# Substitutions in a minibinder against KorC

The target was the bacterial transcriptional repressor protein KorC.

Target sequence: MNNVIRTETLRPFSDGWTPPTGEEIKAVLSLVEERSGNKFTGVDASKYIGLPSETGRGKGSRTFRRWCKEGGIPYAAWALLCYKAGFGVIWESDEQRGEN

Starting binder: MSEELSSEEKIERMYEAVDKFSPEVQREIILRSPYKSEESMREAFKKEMQSNLEMLMEAYGVPKLTPEEEERVLEEMARRAGLEELYRKYMKS

The two are predicted to dock like this:
Amino acid sequence: MNNVIRTETLRPFSDGWTPPTGEEIKAVLSLVEERSGNKFTGVDASKYIGLPSETGRGKGSRTFRRWCKEGGIPYAAWALLCYKAGFGVIWESDEQRGEN
Amino acid sequence: MSEELSSEEKIERMYEAVDKFSPEVQREIILRSPYKSEESMREAFKKEMQSNLEMLMEAYGVPKLTPEEEERVLEEMARRAGLEELYRKYMKS
């Protein structure tokens, strides 16, 4: 699963962060599903990150769907999804992440 | 088609959007990231704030803001995240 999500997408924003592709965003949703054992849809993701979840005919925020198609997710939204998927707090250095 | 929003309506909608996009997480990202220099921090702060502004405008259906409207919203975003000092230092200079 980690083979789909490049490590440069998991770096702190100020330290070499590369925005994920739309495919990587979809992969993170799949990881959330695997971790929880429950479906985690674009609606769920939109709710979790604080976007309008009921646009797009039950498929989640139109903006979120665009990111899944074209990329371009902002760092904070991506970091929240990564946290949900089990990658921890990606805005901290590896040293900070391991200590608390 | 939707009616055009007044300046006040655009600002109000943006303020509501800012509250929903976790100001606490915004604050943590800015304050806890490992910056190599003050210039790096200034660049990161400006890019992150602008990126979040544009995302919220799109997600909540707010049409393009004037520079004055953008400044008001960015300042409020910073205020709600507890980043007023950085806003003054990096974005109002």

All structures and effects on binding were computational predictions, not measurements.

## Design 1: E48→Q

Binder E48, in helix 3, only grazed target F13, Y75 and A76. Its replacement was predicted to impair binding severely. No reliable pose emerged, and the glutamate's faint contacts did not explain why.

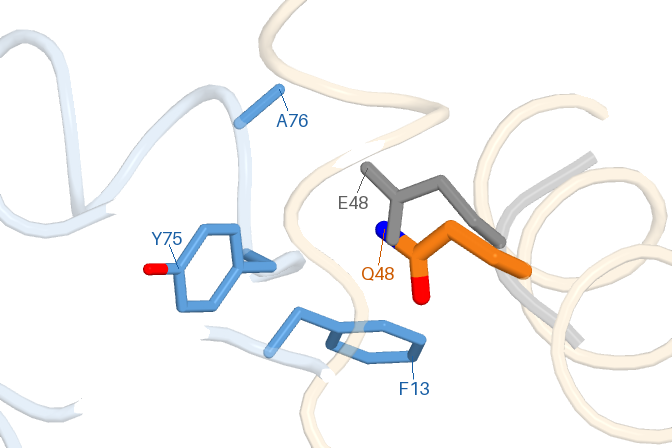
E48→Q overlaid on the parent's pose near target F13, Y75 and A76, with the old side chain gray, the new one orange and target residues blue. Throughout, dashed lines are the polar contacts of just the one model drawn; only those that persist from model to model count as bonds in the text.

## Design 2: S33→P

S33, in the binder's loop after helix 2, lightly brushed target S14 and W91. Proline was predicted to be highly damaging, leaving the binder's placement uncertain. Its ring may have restricted the loop's backbone too much.

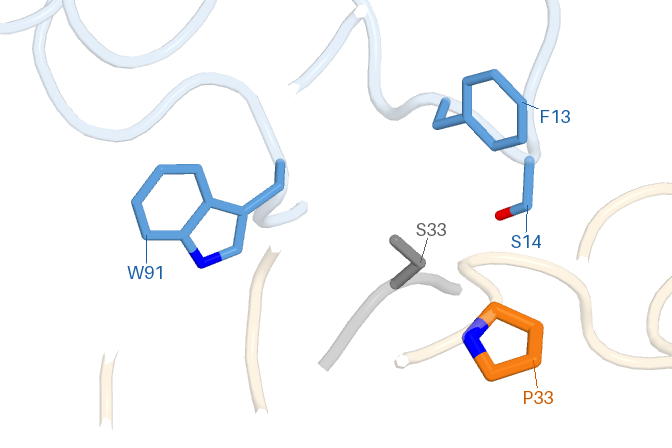
S33→P overlaid on the parent's pose, with target F13, S14 and W91.

## Design 3: S33→D

The same binder serine, at the edge of target S14 and W91, became aspartate. The design was far inferior by the score and had no dependable pose. A short, charged side chain may have been costly to shield from water here.

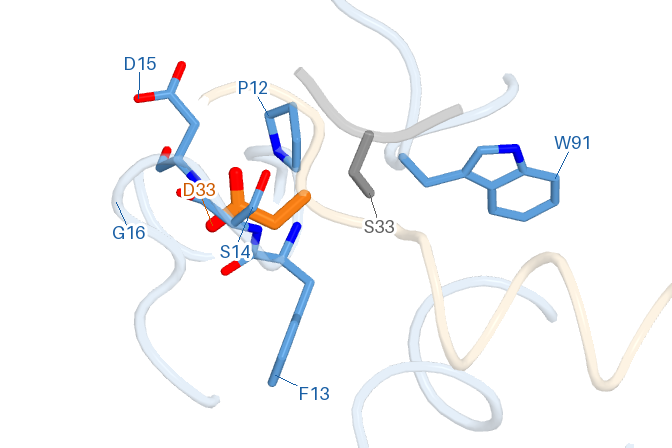
S33→D overlaid on the parent's pose, with target P12 through G16 and W91.

## Design 4: P34→A

Binder loop residue P34 rested against target P12, and its backbone hydrogen-bonded to target S14. Alanine was predicted to destabilize the complex greatly. No trustworthy pose remained, perhaps because the proline ring had both supplied contact and held the loop in shape.

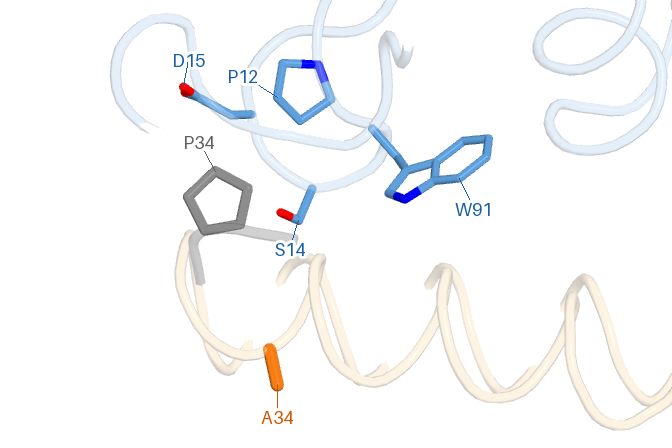
P34→A overlaid on the parent's pose, with target P12, S14, D15 and W91.

## Design 5: V25→I

V25, in binder helix 2, lay against target L80 and W91. Isoleucine was predicted to improve binding, and this design became the parent. I25 kept both partners, while binder M55 gained contact with target L51. The extra carbon probably filled the hydrophobic patch better.

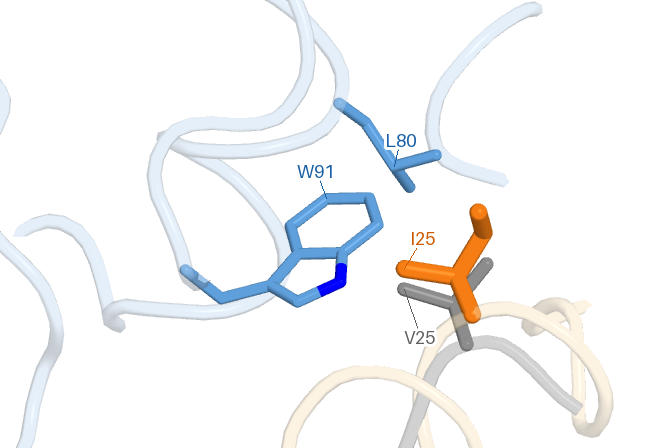
V25→I beside target L80 and W91.

## Design 6: E48→Q

Binder E48, still skimming target F13, Y75 and A76, was changed to glutamine again, now alongside I25. The design was predicted to bind more tightly and was carried forward.

Q48 settled against target F13. Binder S33 gained a hydrogen bond to the backbone of target W91, while binder P34 lost its bond to target S14. A neutral amide may have suited these largely nonpolar neighbors, but given design 1, any benefit depended on context. The contacts did not explain the reversal.

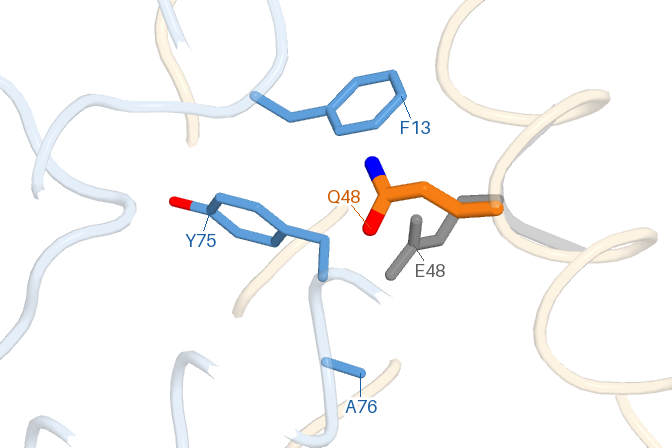
E48→Q beside target F13, Y75 and A76.

## Design 7: N52→D

N52, in binder helix 3, made only glancing contact with target P74 and A76. Aspartate was predicted to weaken binding sharply, and no convincing pose was found. Its negative charge may have been poorly accommodated beside these nonpolar residues.

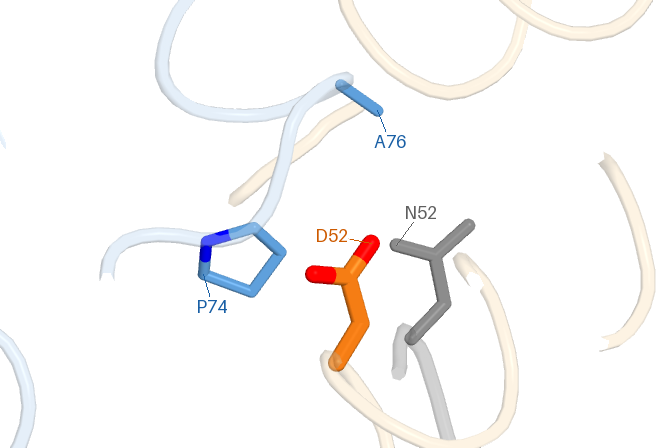
N52→D overlaid on the parent's pose, with target P74 and A76.

## Design 8: Q48→Y

Binder Q48 leaned on target F13. With tyrosine there, the design was far inferior by the score.

Y48 reached target F13, Y75 and A76, and binder I29, I30 and S33 also met that phenylalanine. However, binder K47 lost target F13, binder M55 lost target L51, and the hydrogen bond from binder S33 to target W91 disappeared. The bulky ring probably rearranged the interface at a cost its added contacts could not repay.

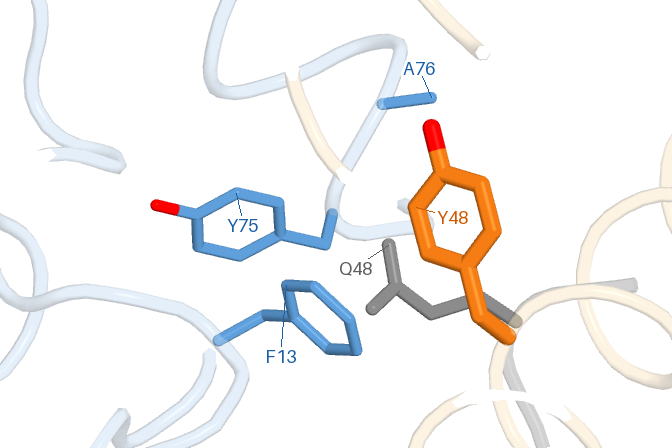
Q48→Y beside target F13, Y75 and A76.

## Design 9: R32→H

R32, in binder helix 2, formed a salt bridge with target E92 and a backbone hydrogen bond to target Q96. Histidine was predicted to be very damaging and gave no reliable pose. Shorter and mostly neutral, it probably could not sustain the salt bridge.

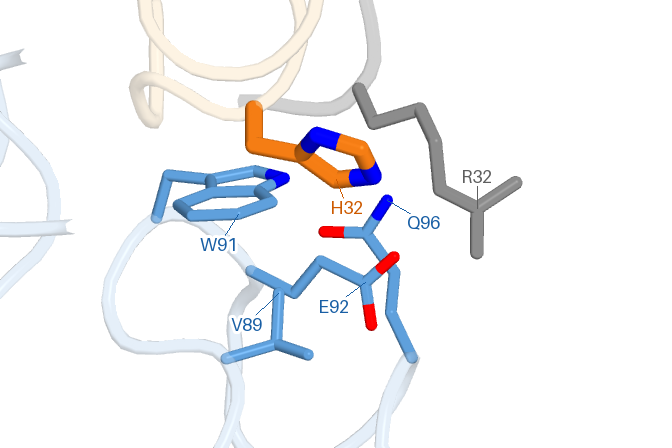
R32→H overlaid on the parent's pose, with target V89, W91, E92 and Q96.

## Design 10: A44→S

A44, in binder helix 3, sat against target F13. Serine was predicted to destabilize the complex markedly, and the binder could not be placed with confidence. The added hydroxyl may have lacked a hydrogen-bond partner beside the aromatic ring.

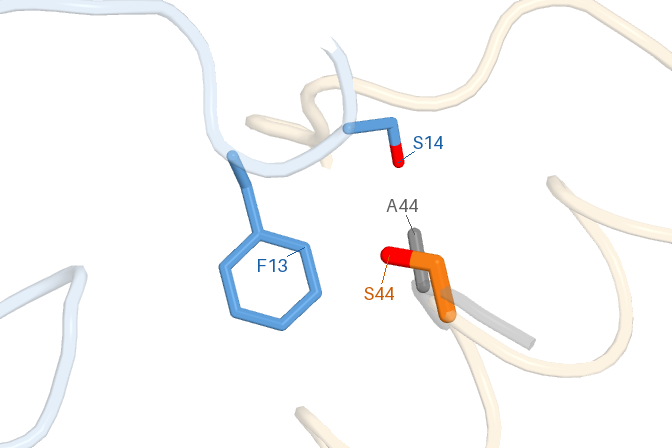
A44→S overlaid on the parent's pose, with target F13 and S14.

## Design 11: S40→R + A59→Q

Both positions lay in binder helix 3. S40 scarcely reached target S14, while A59 contacted target P52 and hydrogen-bonded through its backbone to target T63. The pair was predicted to impair binding heavily, with no dependable pose. Either larger side chain could have crowded the interface, but neither was tested alone.

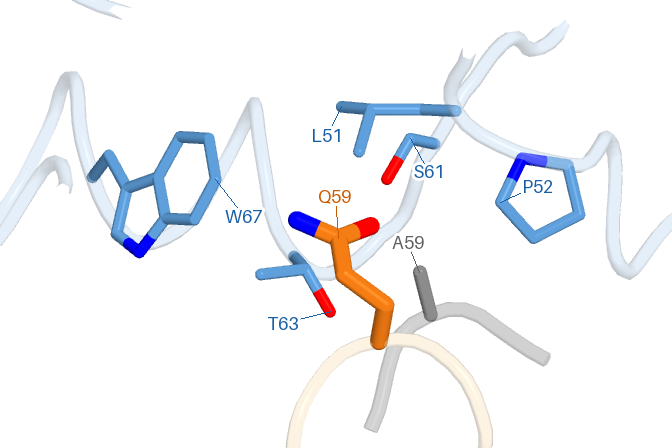
A59→Q among target L51, P52, S61, T63 and W67.

## Design 12: E58→D

E58, in binder helix 3, lay along target T63 and formed a salt bridge with target R66. The aspartate design was predicted to bind much more weakly, and its pose was uncertain. It retained the charge but, one carbon shorter, probably lacked the reach.

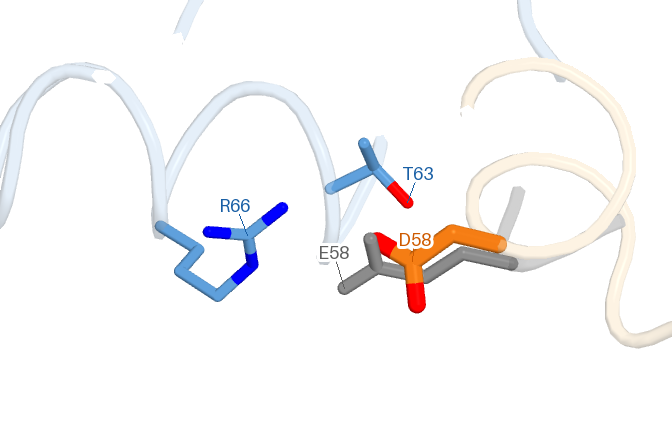
E58→D overlaid on the parent's pose, with target T63 and R66.

## Design 13: E58→L

Binder E58, the partner of target T63 and R66, next became leucine. The design was far inferior by the score and lacked a credible pose. Leucine could not form a salt bridge, so together with design 12, this suggested that both charge and length mattered.

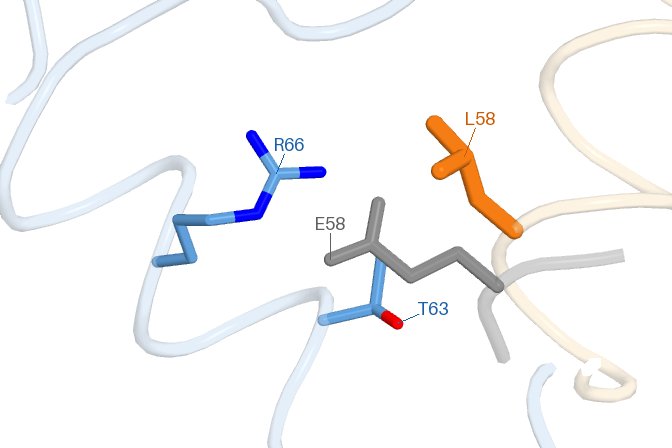
E58→L beside target T63 and R66.

## Design 14: S33→Q + K47→Y

Binder loop residue S33 hydrogen-bonded to the backbone of target W91, and K47, in binder helix 3, touched target F13. The combination was predicted to be advantageous and became the parent.

Q33 hydrogen-bonded to the backbone of target F13 and S14 and to the S14 side chain, while resting on target W91. Y47 contacted target F13 and Y75 and hydrogen-bonded to the latter's backbone. Binder F21 gained target I49, whereas binder E28 lost target W91 and binder Q48 lost target F13.

Glutamine plausibly offered reach and hydrogen-bond donors that proline and aspartate lacked, and tyrosine may have suited its aromatic neighbors. Neither substitution could be credited separately.

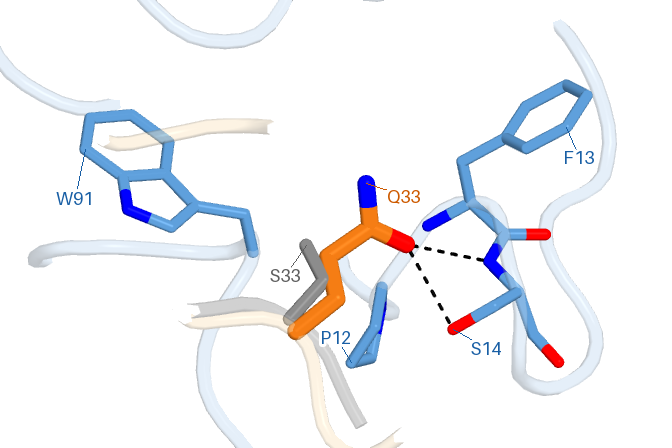
S33→Q among target P12, F13, S14 and W91.

## Design 15: P34→Y

In this parent, binder P34 nestled against target P12 and S93. Tyrosine was predicted to impair binding and was not kept. Y34 made a backbone hydrogen bond to target S14 but lost both of proline's contacts, although binder Q33 picked up target P12. As with alanine, the loop probably missed proline's compact, rigid ring.

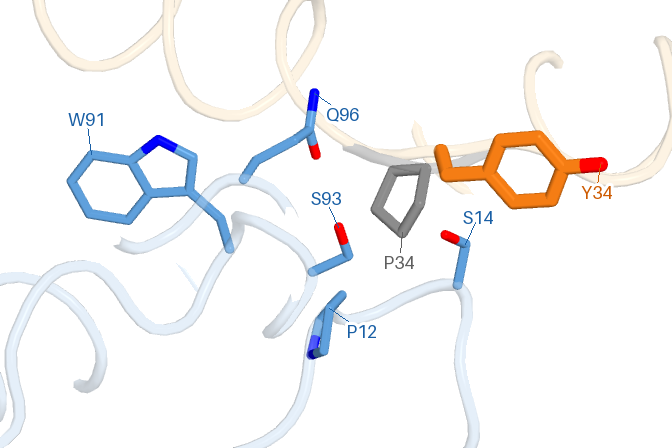
P34→Y among target P12, S14, W91, S93 and Q96.

## Design 16: Y60→K

Y60, in binder helix 3, covered target L51 and P52 and hydrogen-bonded to the backbone of target G50. The lysine design was predicted to bind more weakly, so the parent stood.

K60 retained only target P52. Binder A59 gained that proline but lost its bond to target T63, and binder F21 lost target A76 and A77. Removing the ring and hydroxyl may have loosened the binder more widely.

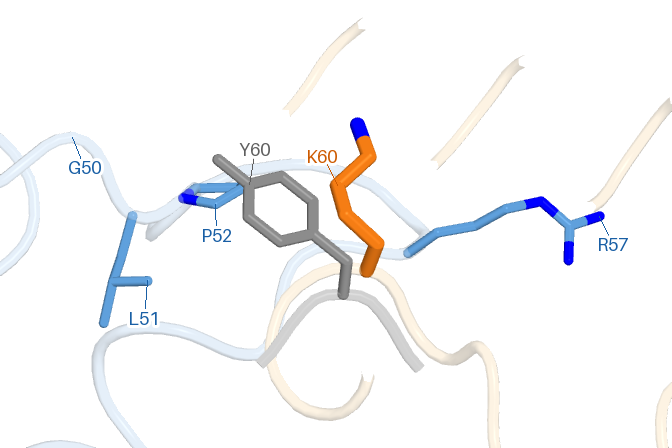
Y60→K among target G50, L51, P52 and R57.

## Final design

Design 14 was the best overall, carrying V25→I + S33→Q + K47→Y + E48→Q. It was far superior to the starting binder by the score, with a confidently predicted interface.

Final binder: MSEELSSEEKIERMYEAVDKFSPEIQREIILRQPYKSEESMREAFKYQMQSNLEMLMEAYGVPKLTPEEEERVLEEMARRAGLEELYRKYMKS

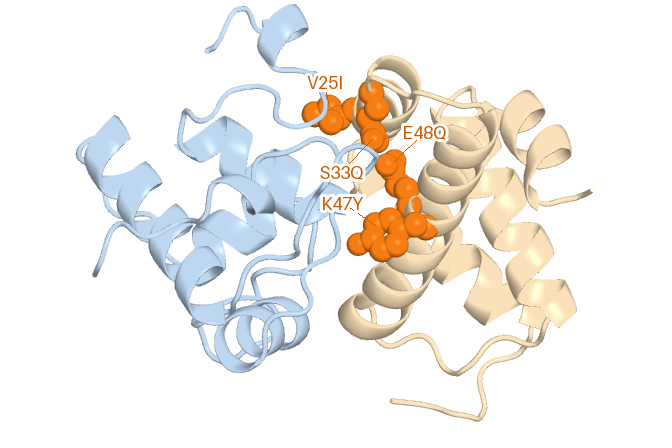
The final complex, with the target pale blue, the binder pale orange and side chains differing from the start as orange spheres.

## What KorC wants from a binder

The predictions favored hydrophobic cover of target A76, L80 and W91, supplied by binder F21, I25 and I29, and of target L51, W67 and P74, supplied by binder M55. Of these binder positions, only 25 was varied.

Around target F13 and Y75, they favored a small nonpolar residue at binder position 44 and, with I25 present, glutamine at 48. Tyrosine at 47 was favored together with glutamine at 33, which hydrogen-bonded to target F13 and S14. Proline suited binder position 34.

Long charged side chains were preferred for the salt bridges from binder R32 to target E92 and from binder E58 to target R66. Binder position 60 favored tyrosine, which combined packing with a hydrogen bond to target G50.

The predictions argued against shortening or neutralizing those salt-bridging residues, replacing the loop proline, or enlarging binder positions 40 and 59 together. They also disfavored aspartate at 33 or 52, proline at 33, serine at 44, tyrosine at 48 and lysine at 60.